# Nanobody mutations against a bacterial plasmid stabilization protein

Target, plasmid stabilization protein: MSKYKIFETNRFLDDLEDVGSNLRKKIYNKIQNYAYPQLKINPYYGQNIKKLINYDPPTWRYRIGDYRLFYEIEQKENIIYIIAIEIRHKAY

Starting nanobody, numbered sequentially: EVQLVESGGGLVQAGGSLRLFCAASGFTFSKATMAWLRQAPGKRREWVAYIQRLGGTDYADSVRDRFTISRDNAKNTVSLQMNSLKPEDTAIYFCAANTSRKFRPRSLVDVFDHWGQGTQVTVSS

Backbone model:
């Protein structure tokens, strides 16, 4: 059973809308089908999860292809706030 | 003025179904996350479901697979289809909205900055 609840912030949704309609649907489907099921069970540890150094409040990153999903955890109520998504190509 | 007006509550036998509606006005509905929360007698208000502006949803474990949240941006309405109702679902159900970009409180209840008056749902055994 999932332990955590996902709440998508308006900042994350703004980021997602900036991607463009076709890529947005593909990325969001991957997030919903692969990232969220994993995060809801254990957002601290697992494949593709990294805690970022020197972030206040503490921030984690989930890697999914060329995208990085950023989130914060409110442990008292088991809430995962999805705060941003970043789309990057390191070739440049 | 922001208004959220719930309807569709009532008395239903266990195993039955109800559909709640919320009519919204006074803000840009298509940009808000909409939610249903509930408060049973003697208990704290709890989150039931939300639907964000792109259609993504999440549910409390206690209602997952029984309840479905949906929205109609053309009509400024959000609804909650409640199936296989149990006596434990008895509560006042509130429509709520999150319009903030940055607010991340310690409770999921506190993320919602606008609330309706609520509609009573009573499930008899």
């Amino acid at each position: 059973m999932s332990k955590y609840k996902i709440f998508e912030t308006n900042r994350f949704l703004d980021d997602l809308e900036d991607v463009g309609s076709n890529l947005r649907k593909k990325i969001y489907n991957k997030i919903q089908n692969y990232a969220y099921p994993q995060l809801k069970i254990n957002p601290y540890y697992g494949q593709n999860i990294k805690k970022l150094i020197n972030y206040d409040p503490p921030t984690w990153r989930y890697r999914i292809g060329d995208y990085r999903l950023f989130y914060e955890i409110e442990q008292k109520e088991n809430i995962i706030y999805i705060i941003a998504i970043e789309i990057r190509h390191k070739a440049y | 003025e922001v208004q959220l007006v719930e309807s569709g509550g009532g008395l239903v036998q266990a195993g039955g179904s109800l559909r709640l509606f919320c009519a919204a006005s006074g803000f840009t509905f298509s940009k808000a996350t909409m939610a249903w929360l509930r408060q049973a007698p003697g208990k704290r208000r709890e989150w039931v479901a939300y639907i964000q502006r792109l259609g993504g949803t999440d549910y409390a474990d206690s209602v997952r697979d029984r309840f479905t949240i949906s929205r109609d941006n053309a009509k400024n309405t959000v609804s909650l289809q409640m199936n296989s109702l149990k006596p434990e679902d008895t509560a006042i159900y509130f429509c709520a909205a999150n319009t903030s970009r940055k607010f991340r409180p310690r409770s999921l209840v506190d993320v919602f900055d606008h609330w309706g008056q609520g509609t009573q749902v009573t499930v008899s055994s």

All structures and effects here came from comparing computed models, and none was measured.

## The CDR2 and CDR3 loops

The first step was G56L, in the binder's CDR2, where glycine only grazed target Y28 and Q32. With G56L, the binder was expected to bind more tightly, and it became the template for later mutations. The leucine settled against target strand residues I6 and E8, probably covering surface that glycine could not. Binder Q52 also gained contact with target F7 and a hydrogen bond to the I6 backbone, while the backbone of binder L108 bonded to target E77.

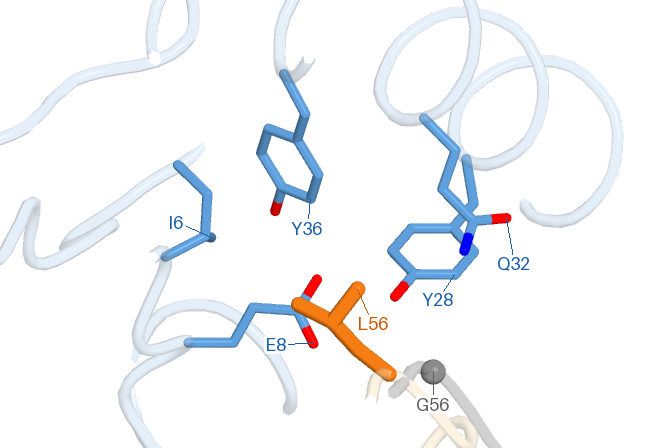
G56L near target I6, E8, Y28 and Q32, with the old residue gray, the new one orange and target residues blue. Only one of the repeated predictions is pictured each time, with dashes for its possible hydrogen bonds; the text counts only contacts that most of the models share.

R101S replaced a CDR3 arginine that lay against target helix residues N10 and R11 and formed a salt bridge with D14. As for predicted binding, it was about the same, so the template stayed. Serine only brushed target N10. Losing the salt bridge may have been offset by removing a positive charge from beside target R11.

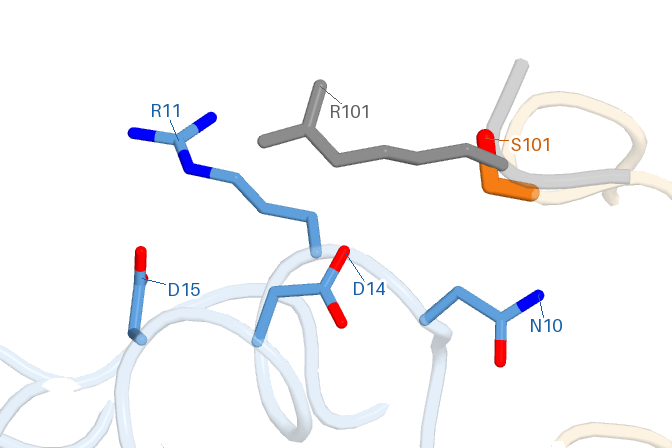
R101S beside target N10, R11, D14 and D15.

L54I altered a CDR2 leucine resting against target helix residues L13 and Y28. In a word, the prediction was worse, and by a wide margin. Isoleucine still touched both residues, and target F7 gained contact with binder Y50 while losing N98. These contacts did not explain so large a drop, though branching closer to the backbone may have spoiled the fit.

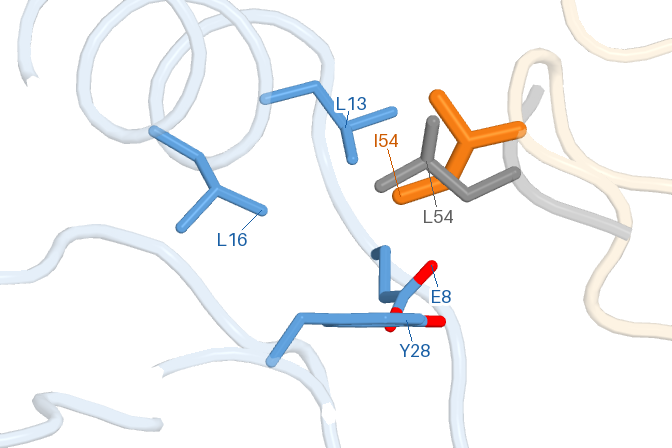
L54I with target L13, L16 and Y28.

L108Y changed a CDR3 leucine that touched target strand residues K5 and I79 and hydrogen-bonded through its backbone to E77. Built from the template, this variant was modelled as the weaker binder. Tyrosine kept only the contact with target I79, suggesting that its larger ring sat poorly there. Binder R53 also traded its hydrogen bond to target N10 for one to the L13 backbone.

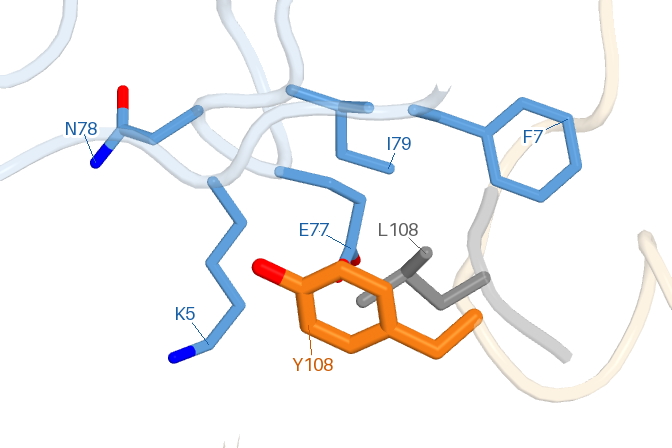
L108Y among target K5, F7, E77 and I79.

R53N shortened a CDR2 arginine that engaged a target helix, hydrogen-bonding to N10, lying along L13 and forming salt bridges with D14 and E17. The mutation compromised predicted affinity. Asparagine retained only target L13, presumably lacking the reach and charge for the acidic residues. Binder N98 also left target F7, and binder L108 lost its bond to target E77.

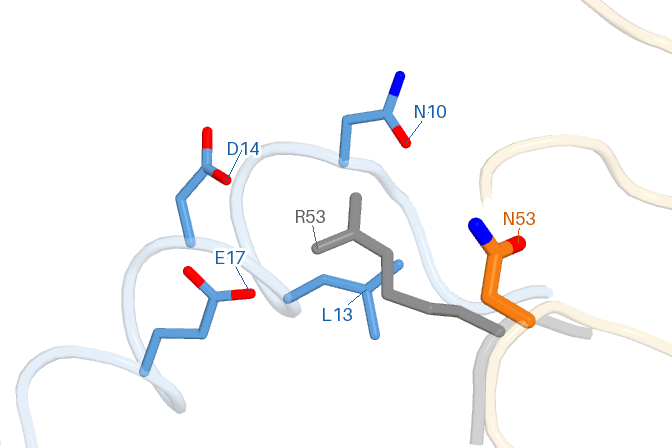
R53N facing target N10, L13, D14 and E17.

Y59G removed a CDR2 tyrosine that had only glancing contact with target K5. With Y59G, the binder was expected to bind about as tightly, and the template was unchanged. Glycine remained just as peripheral, while binder D61 gained a salt bridge with target K5. The ring apparently contributed little to the interface.

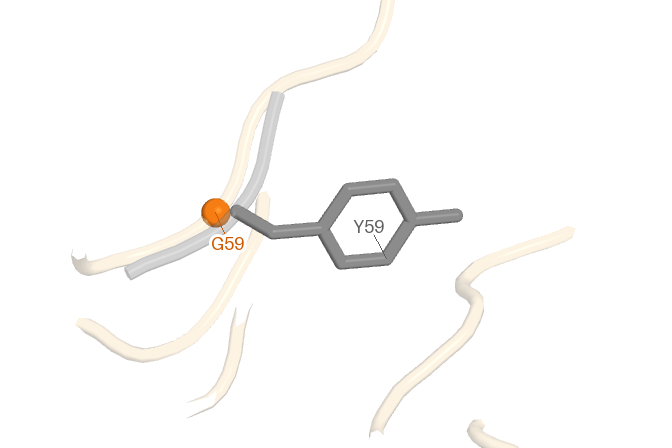
Y59G, with no target residue close enough to be drawn.

R53G stripped away the CDR2 side chain that spanned target N10, L13, D14 and E17. On this template, the result was far looser predicted binding. Glycine made no lasting target contact, and the bond from binder L108 to target E77 disappeared. Binder K31 picked up a salt bridge with target E17, but this seemed a poor substitute for arginine's hold on the helix.

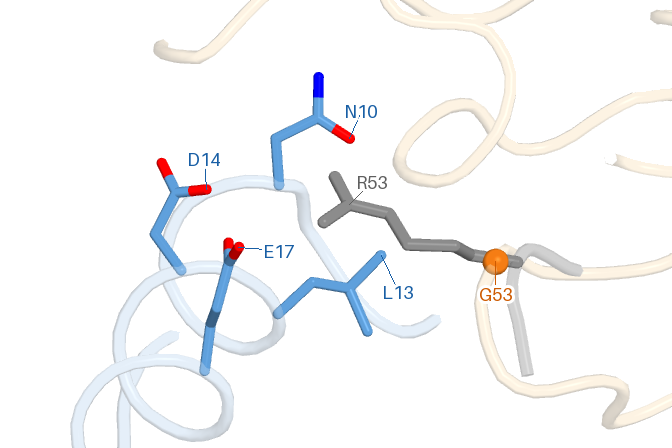
R53G opposite target N10, L13, D14 and E17.

L54V trimmed the CDR2 leucine that met target L13 and Y28. Summed up briefly, the computed outcome was much worse. Valine reached target Y28 but not L13. Binder Q52, L56 and P105 also lost contacts, although Y50 and F103 gained some. Valine and isoleucine both branch at the first side-chain carbon, so the site probably needed leucine's shape as well as its hydrophobicity.

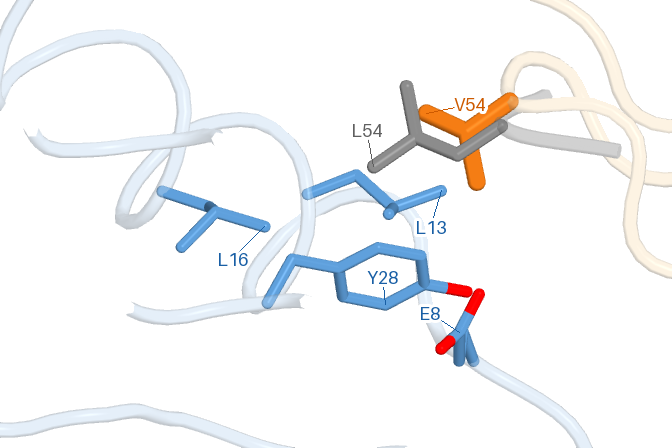
L54V with target L13, L16 and Y28.

R101A cut back the CDR3 arginine that touched target N10 and R11 and paired with D14. The variant was predicted to be neither stronger nor weaker than the template and was not kept. Alanine still rested on target N10, while binder L108 lost its bond to target E77. As with serine, lost attraction and relieved repulsion may have cancelled.

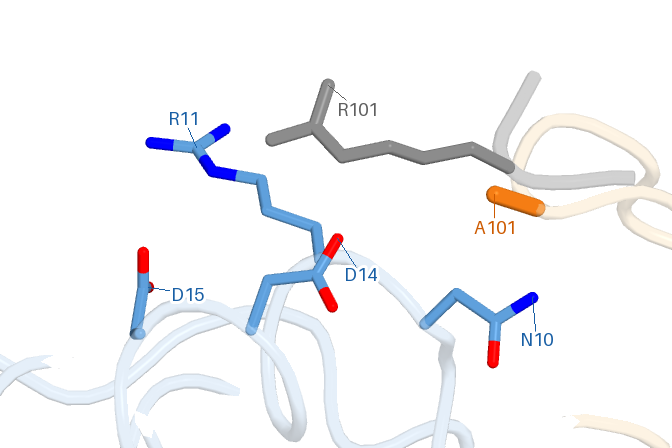
R101A beside target N10, R11, D14 and D15.

## Around the target's first strand and the adjoining helix

Q52T changed a CDR2 glutamine that hydrogen-bonded to the target backbone at I6 and E8 and lay against F7 and E8. The mutation reduced modelled affinity. Threonine made only a hydrogen bond to target E8, and binder R53 shifted its bond from target N10 to the L13 backbone. Glutamine's longer side chain ends in an amide that both donates and accepts hydrogen bonds, which likely suited the exposed strand backbone.

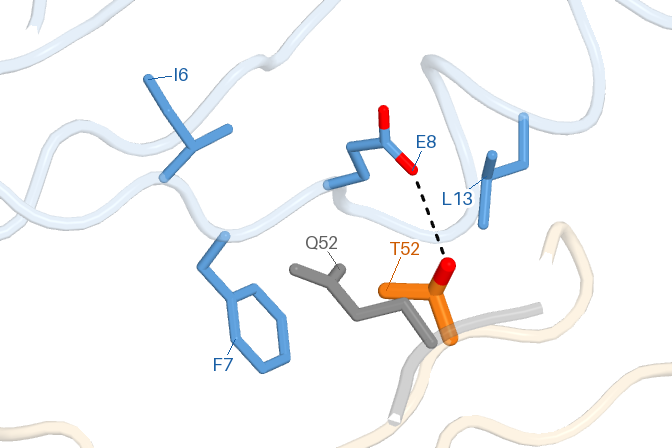
Q52T along target I6, F7 and E8.

R101W put a bulky ring in place of the CDR3 arginine next to target N10, R11 and D14. With R101W, binding was expected to stay about level, and the template stood. Tryptophan leaned on target loop residue T9 instead, and binder L108 lost its bond to target E77. Small, polar and aromatic replacements had all fared alike, suggesting a permissive position.

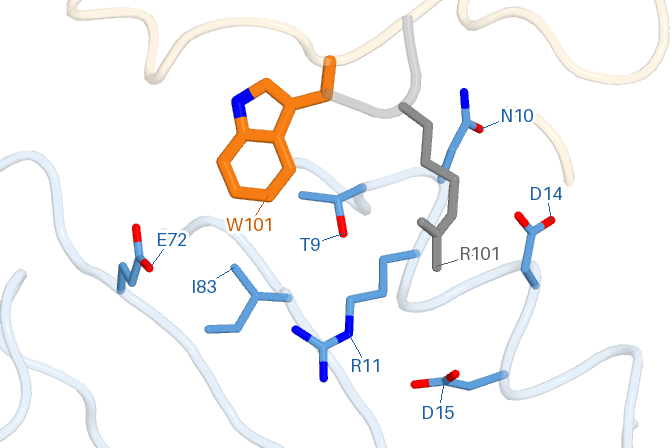
R101W near target T9, N10, R11 and D14.

Q52K introduced a positive charge where the CDR2 glutamine touched target F7 and bonded to the backbone of I6 and E8. Here, predicted binding was far looser. The model could not place this binder reliably, so no new contacts could be read. Lysine's side chain cannot accept hydrogen bonds and, like threonine, may have failed to replace the amide.

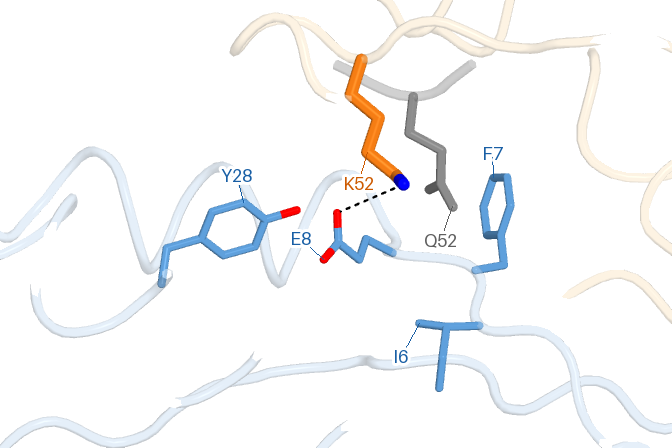
Q52K with target I6, F7, E8 and Y28.

R53K exchanged one basic residue for another at the CDR2 position contacting target N10, L13, D14 and E17. In short, the prediction was far worse. Lysine held target L13 and E17 but missed N10 and D14, and binder L108 lost its bond to target E77. Charge alone seemed insufficient without arginine's broad, hydrogen-bonding guanidinium group. The contacts did not explain why lysine fared worse than asparagine.

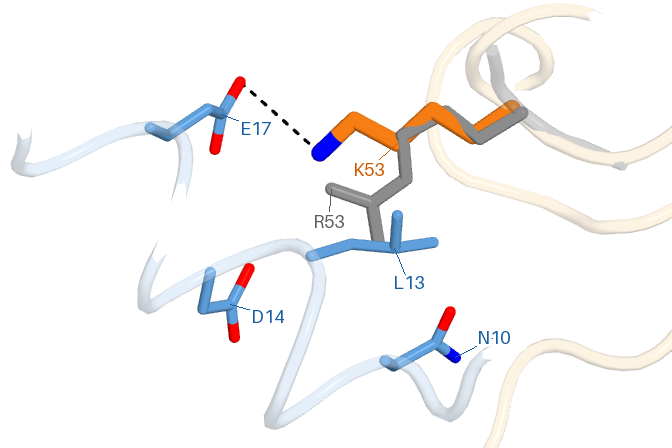
R53K facing target N10, L13, D14 and E17.

## The target's sheet and helix faces

R106H replaced a CDR3 arginine that merely skimmed target strand residue E74. Set against the template, the variant was modelled as an about equal binder and was not carried forward. Histidine pressed against target E74 and hydrogen-bonded to it, while binder R53 lost its bond to target N10. The gain and loss may have balanced, or both may have been minor.

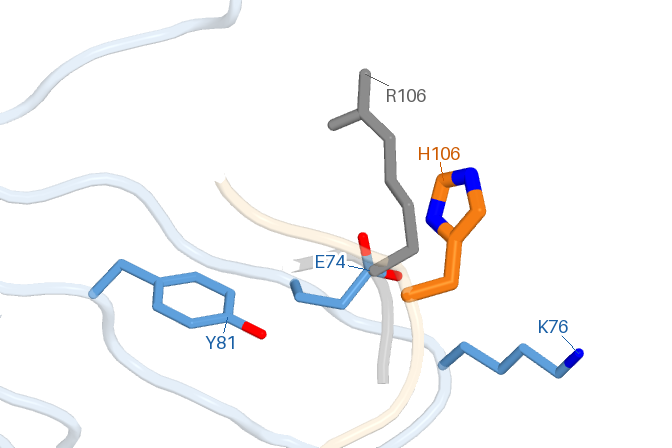
R106H near target E74, K76 and Y81.

R53F placed an aromatic ring where the CDR2 arginine covered target L13 and made polar contacts with N10, D14 and E17. The mutation sharply lowered predicted affinity. Phenylalanine kept only target L13. As with glycine, binder K31 paired with target E17 and binder L108 lost its bond to target E77. Hydrophobic contact apparently could not stand in for arginine's polar network.

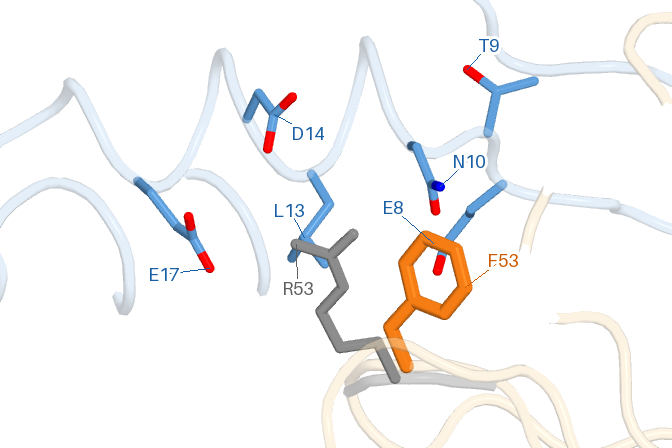
R53F opposite target N10, L13, D14 and E17.

P105R changed a CDR3 proline whose backbone hydrogen-bonded to target strand residue Y81. With P105R, the binder was expected to bind more tightly, and the mutation joined G56L in the template. Arginine lay across target E74 and Y81, while binder R106 took over the backbone bond. Binder Y50 gained contact with target F7 and the N98 backbone bonded to target N10, though binder L108 left target I79. A long positive side chain near an acidic residue probably helped, as might freeing the loop from proline's constraint.

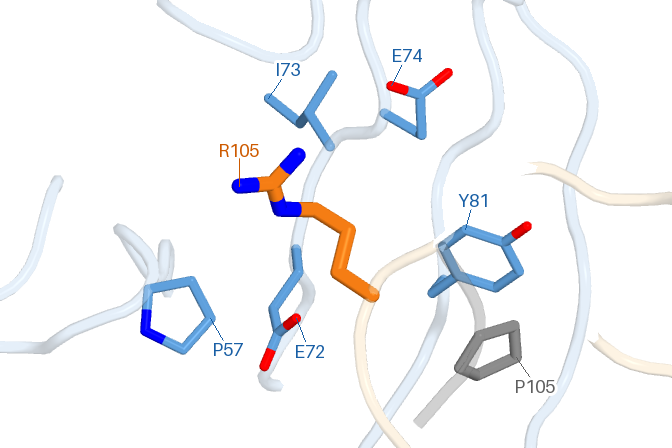
P105R near target E72, E74 and Y81, with the old binder laid onto the new pose.

D58G removed a CDR2 aspartate that sat against target K5. On this template, the result was tighter predicted binding, and the mutation was kept. Glycine had no persistent target contact. Elsewhere, binder R105 formed a salt bridge with target E74, S107 bonded to target E77, and L108 met target Y81. Binder Q52 lost its bond to target I6, and binder N98 and F112 left target F7. Removing the side chain may have let the nanobody settle differently, but the local contacts offered no clear explanation.

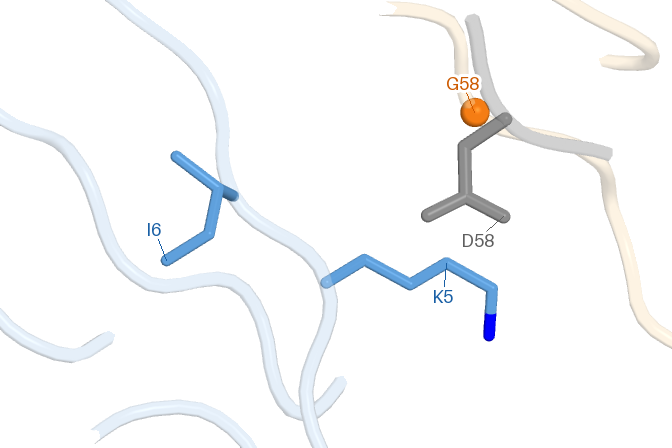
D58G beside target K5 and I6.

## The whole interface

The best design was G56L/D58G/P105R. It was predicted to bind far better than the starting nanobody, and its interface was modelled with confidence.

Final sequence: EVQLVESGGGLVQAGGSLRLFCAASGFTFSKATMAWLRQAPGKRREWVAYIQRLGLTGYADSVRDRFTISRDNAKNTVSLQMNSLKPEDTAIYFCAANTSRKFRRRSLVDVFDHWGQGTQVTVSS

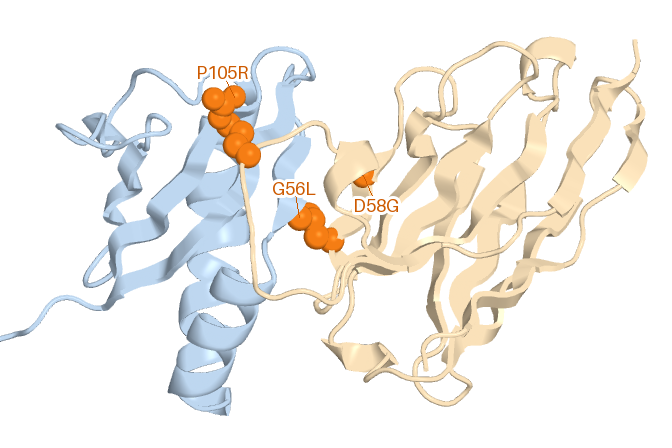
The final complex, with the target pale blue, the binder pale orange and G56L/D58G/P105R marked by orange spheres.

The predictions favored a CDR2 closely matched to the target's first strand and adjoining helix. That meant glutamine at binder position 52 for the strand backbone, arginine at 53 for target N10, L13, D14 and E17, and leucine at 54 for target L13 and Y28. Leucine at 56 added coverage of target I6 and E8, and glycine was preferred to aspartate at 58, at least with G56L/P105R present.

In CDR3, the models favored arginine at 105, beside target E72, E74 and Y81, and leucine over tyrosine at 108. Target F7 and Y81 formed an aromatic surface covered in part by binder T33, Y50, F103 and V111, none of which was tested by mutation. Binder positions 59, 101 and 106 tolerated the replacements tried without benefiting from them.

The predictions argued chiefly against disturbing binder Q52, R53 and L54. Even the conservative L54I and R53K carried large predicted costs, suggesting that this surface called for particular shapes and hydrogen-bonding groups beyond a match in hydrophobicity or charge.